Nanobody mutations against an Sm domain protein

A binding site built largely from beta strands poses a problem of matching. Nonpolar and polar side chains lie close together on the sheet, and a binder has to cover the first kind without stripping the second of water and leaving them unpaired. The target here is an Sm domain-containing protein from Candidatus Scalindua sp., and the binder is a nanobody. All structures and binding effects are computed predictions, and experiments might show otherwise.

Target sequence: MIESKARDFMNEMIGKAVNVVLRNGVAYHGKLKAFDIHTNIVLEDCEEVNRGKRRKLNVVFIVGRNLEICLLDE

Starting nanobody: QVQLQESGGGLVQPGGSLRLSCAASGSIGSKDGVGWYRQAPGKQREPVAISPTVSKTEYAEPVKGRFTISRDNAQNKVYLQMNSLKPEDTAVYYCWLFQTRLLELSWGQGTQVTVSS

Here is the predicted structure of the unmutated complex.
Amino acid sequence: MIESKARDFMNEMIGKAVNVVLRNGVAYHGKLKAFDIHTNIVLEDCEEVNRGKRRKLNVVFIVGRNLEICLLDE
Amino acid sequence: QVQLQESGGGLVQPGGSLRLSCAASGSIGSKDGVGWYRQAPGKQREPVAISPTVSKTEYAEPVKGRFTISRDNAQNKVYLQMNSLKPEDTAVYYCWLFQTRLLELSWGQGTQVTVSS
């Protein structure tokens, strides 16, 4: 995430599909439901990929300090 | 599985330019994300430039107007053109590739950029 406009970008991503990668390498593809000022985020209708292993999750809460990359999936 | 290798780092004087390259061992697709992060001594790794898709780019404020990310998907390469370099740009620069269909992130090993007189 690019710090200077991160909040504006996160607002534009609400309701859209995003790809999120955590610092431990786990990735999520899901719909951005909510975020806060600390970049904690809630994703819904997610697919998780962990070292090639995939699973489906209804809702995931991601603590902002664990975020490495968040990309809009358009 | 894709391996990334940066090159083009080095020592440069303030105001100078460098072009970093990142060679990928596999394909870079048009929907794949690429980018550059940097880490200065004693600091957390921070984003520099992002190309979320082949047609989009975004930059961190300290580098806007000075740095340009580009990619050559046919040659599986990502570039960072760095102009008007400043001492505060001194860092190890890492490229990354996110393969969107696989949801897999790969990092390069880093290349040192030192801006000093």

Numbering runs sequentially along each chain, not by an antibody scheme. Each mutation is made on the baseline, the best design so far.

Round 1. With Leu102Phe in CDR3, the binder is predicted to hold the target less tightly. A branched aliphatic side chain becomes a larger, flat ring. Neither the starting design nor the variant can be placed reliably on the target, so no contact explains the loss. Leucine stays.

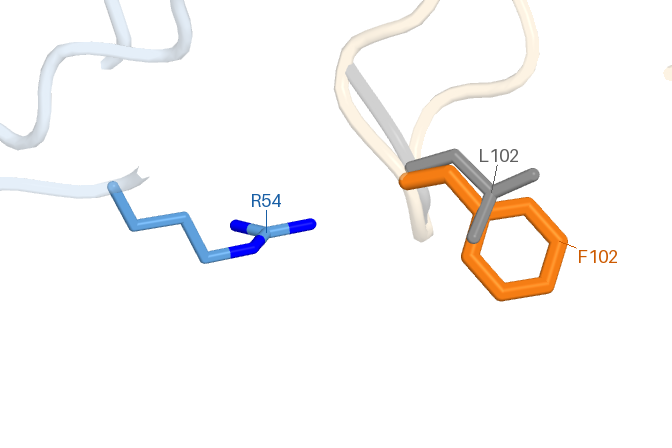
Leu102Phe near target Arg54, with the old side chain in gray, the new one in orange and target residues in blue. Dashes in these pictures mark polar contacts in a single prediction; the text counts only contacts that most of the models share.

Round 2. Phe98Tyr in CDR3, compared with the baseline, produces looser predicted binding. The ring is kept and gains a hydroxyl. That polar group may be costly to bury, but both poses are too uncertain to confirm this. The mutation is dropped.

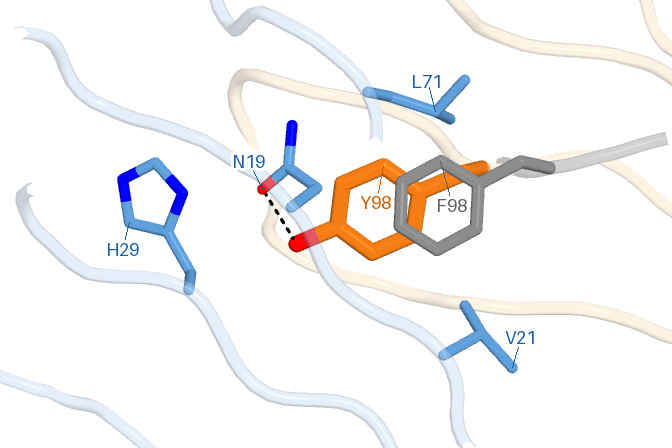
Phe98Tyr with target Asn19, Val21, His29 and Leu71.

Round 3. The modelled effect of Glu58Leu in CDR2 is reduced engagement of the target. A negative charge gives way to a nonpolar side chain of similar size, and the binder still finds no dependable pose. Glutamate stays.

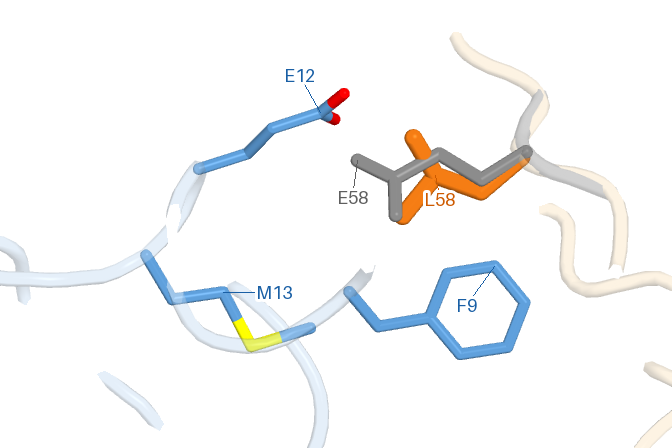
Glu58Leu, with the old binder laid onto the new pose, near target Phe9, Glu12 and Met13.

Round 4. All told, the Phe98Thr variant is expected to bind more weakly. Small, polar threonine removes the ring and much of the nonpolar surface at this CDR3 position. Contacts remain unresolved, and the baseline stands.

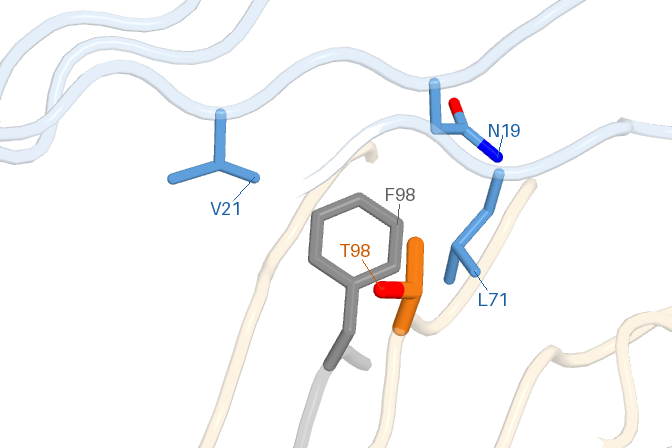
Phe98Thr with target Asn19, Val21 and Leu71.

Round 5. With Glu58Phe, the binder appears in the model to bind less tightly. An aromatic replacement for this CDR2 charge fares as leucine does, again without a trustworthy pose, and is discarded.

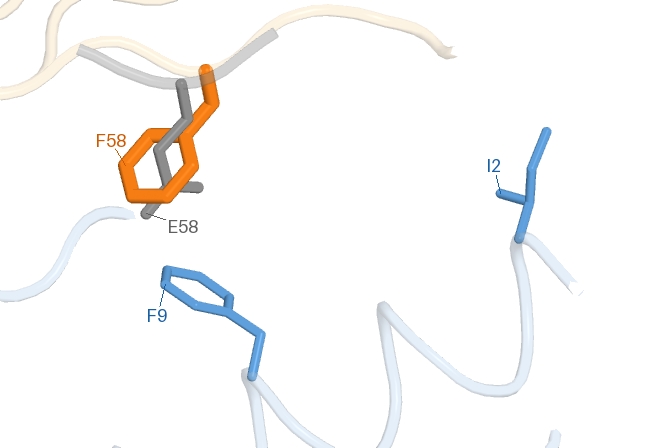
Glu58Phe with target Ile2 and Phe9.

Round 6. Leu105Phe in CDR3 gives looser computed binding than the baseline. The position stays nonpolar but becomes bulkier. With placement uncertain before and after, the cause is unknown, and leucine is retained.

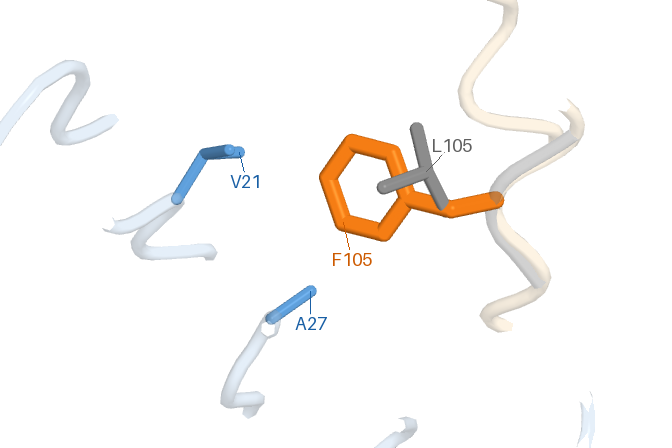
Leu105Phe, with the old binder laid onto the new pose, near target Val21 and Ala27.

Round 7. Glu58Thr leaves predicted engagement comparable to the baseline, with the pose still unsettled. Set beside leucine and phenylalanine, threonine suggests that binder position 58 can spare its charge but is less suited to a large nonpolar group. The starting design remains the baseline.

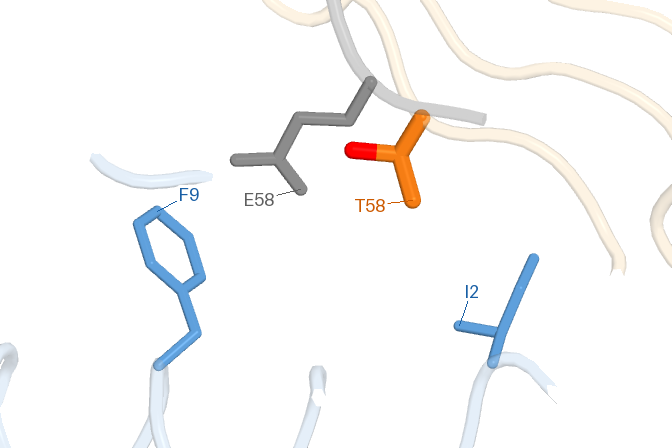
Glu58Thr with target Ile2 and Phe9.

Round 8. Overall, the Leu103Met variant is predicted to bind more strongly. The binder now takes a well-defined pose, with Met103 of CDR3 lying against target Asn19, Ala27, Tyr28, His29 and Val49. Unbranched, flexible methionine plausibly adapts to this partly polar patch of neighbouring strands. The earlier leucine has no reliable contacts for comparison, so methionine may be helping a marginal interface settle without being essential to it. Leu103Met joins the baseline.

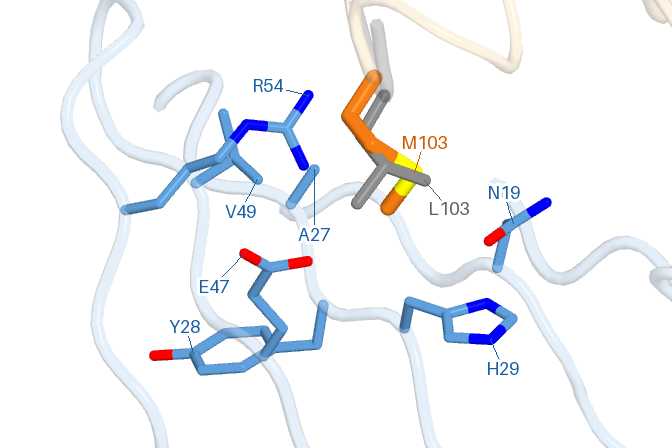
Leu103Met with target Asn19, Ala27, Tyr28, His29 and Val49.

Round 9. With Phe98Leu, modelled binding is less tight. In the baseline, binder Phe98 rests on target Asn19, Val21 and Leu71; with leucine, the pose becomes uncertain. Hydrophobicity alone seems insufficient, and the breadth of the ring may be needed to span these residues. Phenylalanine stays.

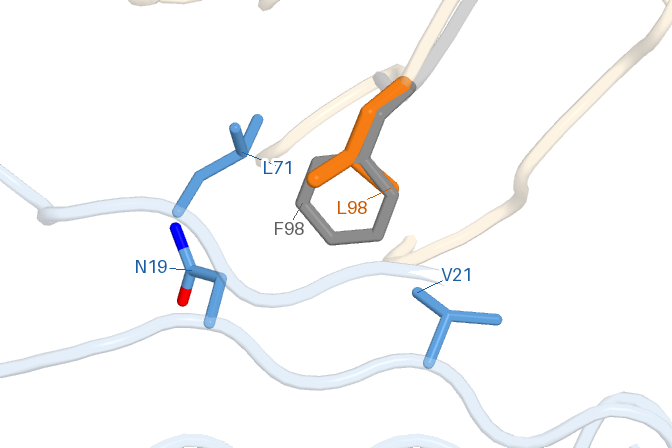
Phe98Leu with target Asn19, Val21 and Leu71.

Round 10. Pro52Lys in CDR2 produces predicted binding equivalent to the baseline. Proline only grazes target Leu71, whereas the longer lysine lies against it, and binder framework residue Tyr37 gains a hydrogen bond to target Glu68. The added contacts bring no net benefit, perhaps because ordering a flexible lysine has its own cost. The mutation is not carried forward.

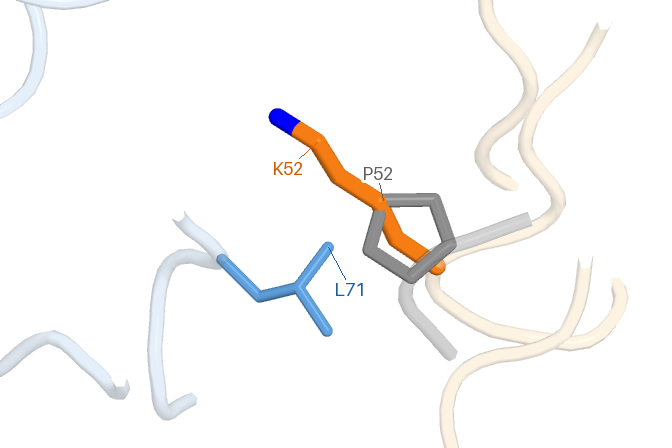
Pro52Lys with target Leu71.

Round 11. The computed effect of Thr100Val in CDR3 is reduced engagement. Threonine makes glancing contact with target Asn19 and Asp73, and the valine variant has no reliable pose. Valine keeps the shape but trades a hydroxyl for a methyl, which probably suits the neighbouring amide and carboxylate poorly. The baseline is unchanged.

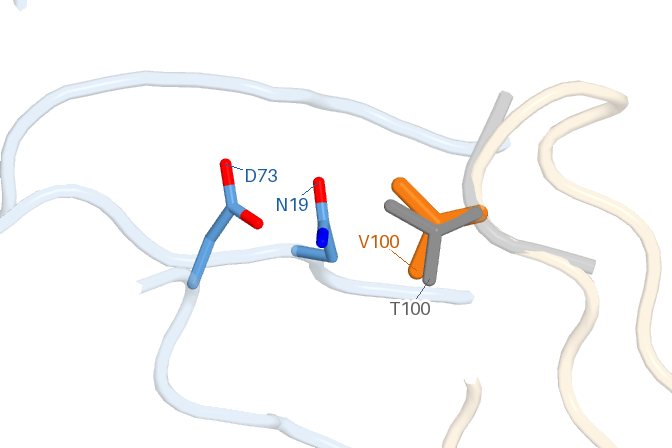
Thr100Val with target Asn19 and Asp73.

Round 12. On balance, the Leu102Trp variant is expected to bind more weakly. Binder Leu102 just brushes target Val49 and Arg54, and tryptophan leaves the binder without a clear placement. Together with phenylalanine in round 1, this suggests that light contact here does not mean room for a large ring. Leucine stays.

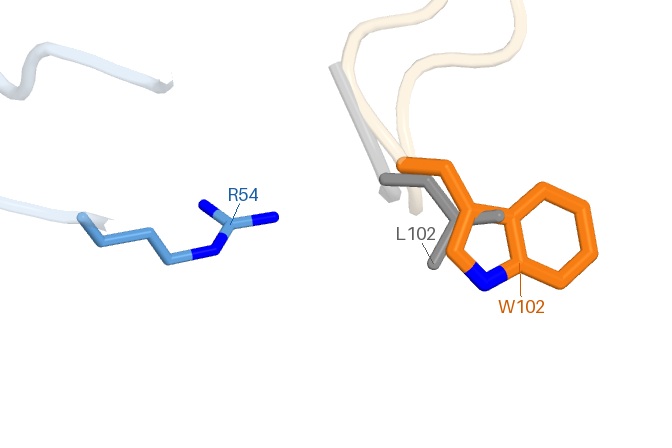
Leu102Trp with target Arg54.

Round 13. With Phe98Val, the binder is predicted to bind far less tightly. The ring over target Asn19, Val21 and Leu71 is gone, and so is the defined pose. Short, beta-branched valine presumably cannot reach across that surface. The losses with leucine, threonine and tyrosine also fit a need for a broad side chain with no polar tip, and Phe98 is kept.

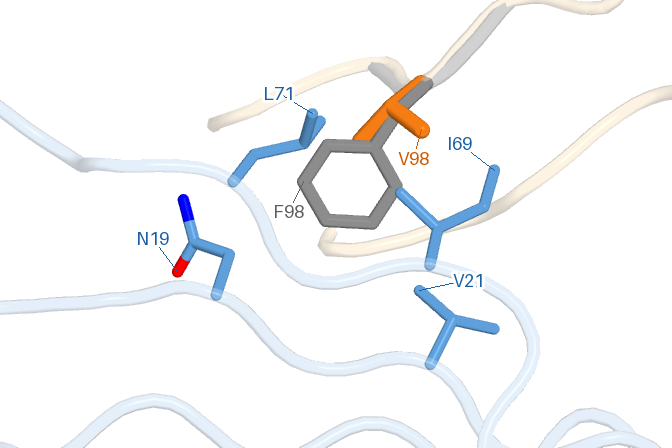
Phe98Val, with the variant laid onto the earlier design's pose, near target Asn19, Val21, Ile69 and Leu71.

Round 14. Thr100Lys, set against the baseline, produces tighter modelled binding. Where threonine hardly reaches the target, lysine forms a hydrogen bond to target Asn19 and a salt bridge with target Asp73. Length and a positive tip likely supply what both threonine and valine lack. Elsewhere, target Glu68 gains packing from binder Leu105 and a hydrogen bond from binder Trp107, which may contribute. The baseline becomes Thr100Lys/Leu103Met.

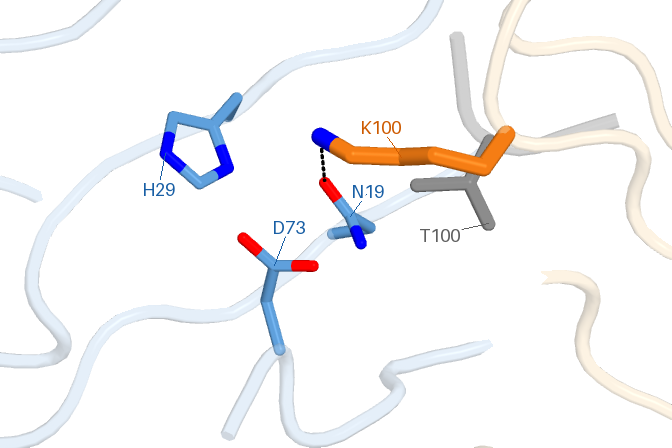
Thr100Lys with target Asn19, His29 and Asp73.

Round 15. Leu105Phe, now made on this baseline, sharply reduces predicted engagement. The ring touches the same target residues as leucine, namely Val21, Glu68 and Ile69, while binder Trp107 loses its hydrogen bond to target Glu68. A rigid ring may sit badly beside the carboxylate, though so small a change in contacts does not fully explain so large a loss. The mutation is dropped again.

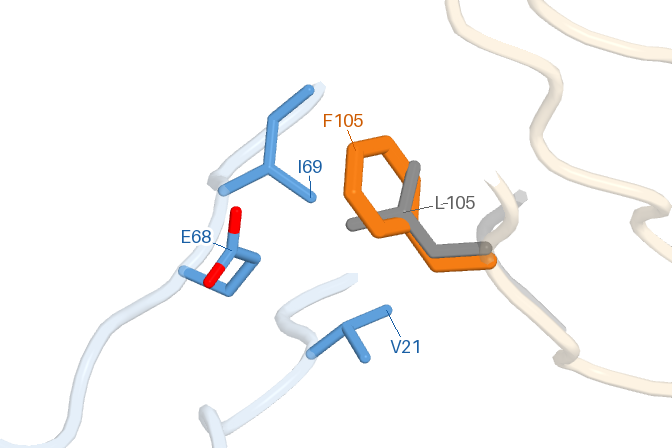
Leu105Phe with target Val21, Glu68 and Ile69.

Round 16. All told, the Leu105Arg variant is predicted to bind far more strongly. Arginine keeps the packing against target Val21 and Glu68, gives up target Ile69, and adds a salt bridge with Glu68 and a hydrogen bond to the backbone of target Arg23. Its hydrocarbon stem seems to stand in for leucine while its charged head satisfies polar groups that leucine and phenylalanine cannot.

The pose also shifts. Binder Ile50 settles on target Ile69, binder Pro52 on target Leu71, and binder Trp96 takes over from Trp107 in hydrogen bonding to target Glu68. Binder Trp96 and Phe98 both lose their packing on target Leu71. Some of the gain may come from this rearrangement. The baseline becomes Thr100Lys/Leu103Met/Leu105Arg.

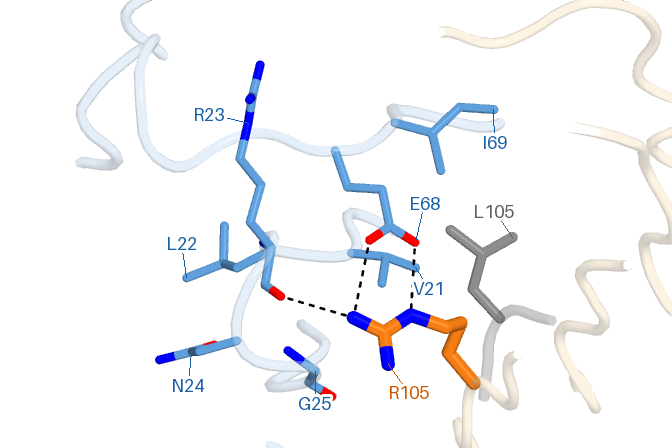
Leu105Arg with target Val21, Arg23, Glu68 and Ile69.

Round 17. With Arg105His, computed binding is far less tight. Histidine still lies against target Val21 and Glu68, but makes neither the salt bridge nor the bond to the target Arg23 backbone, and binder Trp96 loses its hydrogen bond to Glu68. Binder Arg45 now pairs with target Glu68 and binder Phe98 returns to target Leu71, without making up the difference. Histidine is shorter and mostly neutral, which points to reach and charge as the advantages of arginine. Arg105 stays.

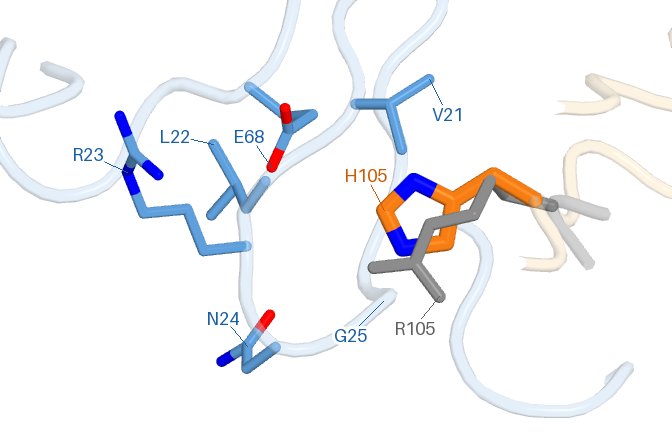
Arg105His with target Val21, Arg23 and Glu68.

Round 18. Met103Leu, a return to the starting residue, produces predicted binding equivalent to the baseline. Leucine keeps target His29 and Val49 and adds Glu47, but leaves target Asn19, Ala27 and Tyr28. A backbone hydrogen bond between binder Arg101 and target Arg54 also disappears. The advantage of methionine in round 8 thus seems to depend on context: with binder Lys100 and Arg105 in place, either side chain may suffice. The baseline keeps methionine.

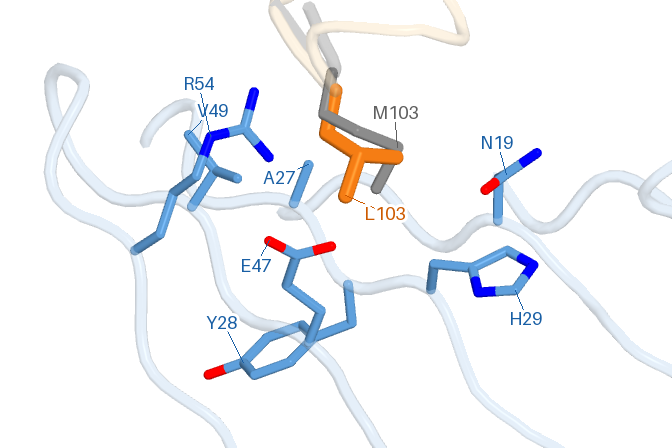
Met103Leu with target Asn19, Ala27, Tyr28, His29, Glu47, Val49 and Arg54.

The best design overall is Thr100Lys/Leu103Met/Leu105Arg. It is predicted to bind far more strongly than the starting nanobody, and its interface is modelled with confidence.

Final nanobody: QVQLQESGGGLVQPGGSLRLSCAASGSIGSKDGVGWYRQAPGKQREPVAISPTVSKTEYAEPVKGRFTISRDNAQNKVYLQMNSLKPEDTAVYYCWLFQKRLMERSWGQGTQVTVSS

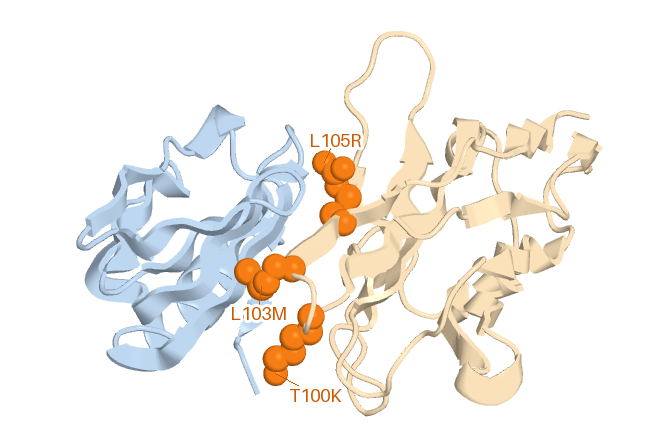
The whole final complex, with the target in pale blue, the binder in pale orange and the side chains of Thr100Lys/Leu103Met/Leu105Arg as orange spheres.

The predictions favor a binder whose CDR3 lays nonpolar side chains across the target's strands and extends long, positive ones to the nearby acids. Binder position 105 does best with arginine, which covers target Val21, pairs with Glu68 and bonds to the Arg23 backbone. Binder position 100 favors lysine, paired with target Asp73. Position 98 favors phenylalanine over target Asn19 and Val21, and position 103 takes methionine near target His29 and Val49, with leucine comparable once both positive residues are present.

Around this core, binder Tyr37, Trp96 and Trp107 meet target Glu68, binder Ile50 and Pro52 cover target Ile69 and Leu71, and binder Lys56 pairs with target Glu74. Binder Lys64 lies close to target Lys5, a possible repulsion that remains untested.

The predictions disfavor shrinking binder Phe98 or adding a hydroxyl to it, aromatic rings at binder positions 102 and 105, valine at 100, and large nonpolar residues at 58. Extra contact alone, as with lysine at binder position 52, need not improve predicted binding. The largest modelled gain comes from a side chain that keeps nonpolar packing while giving the target's polar groups a partner.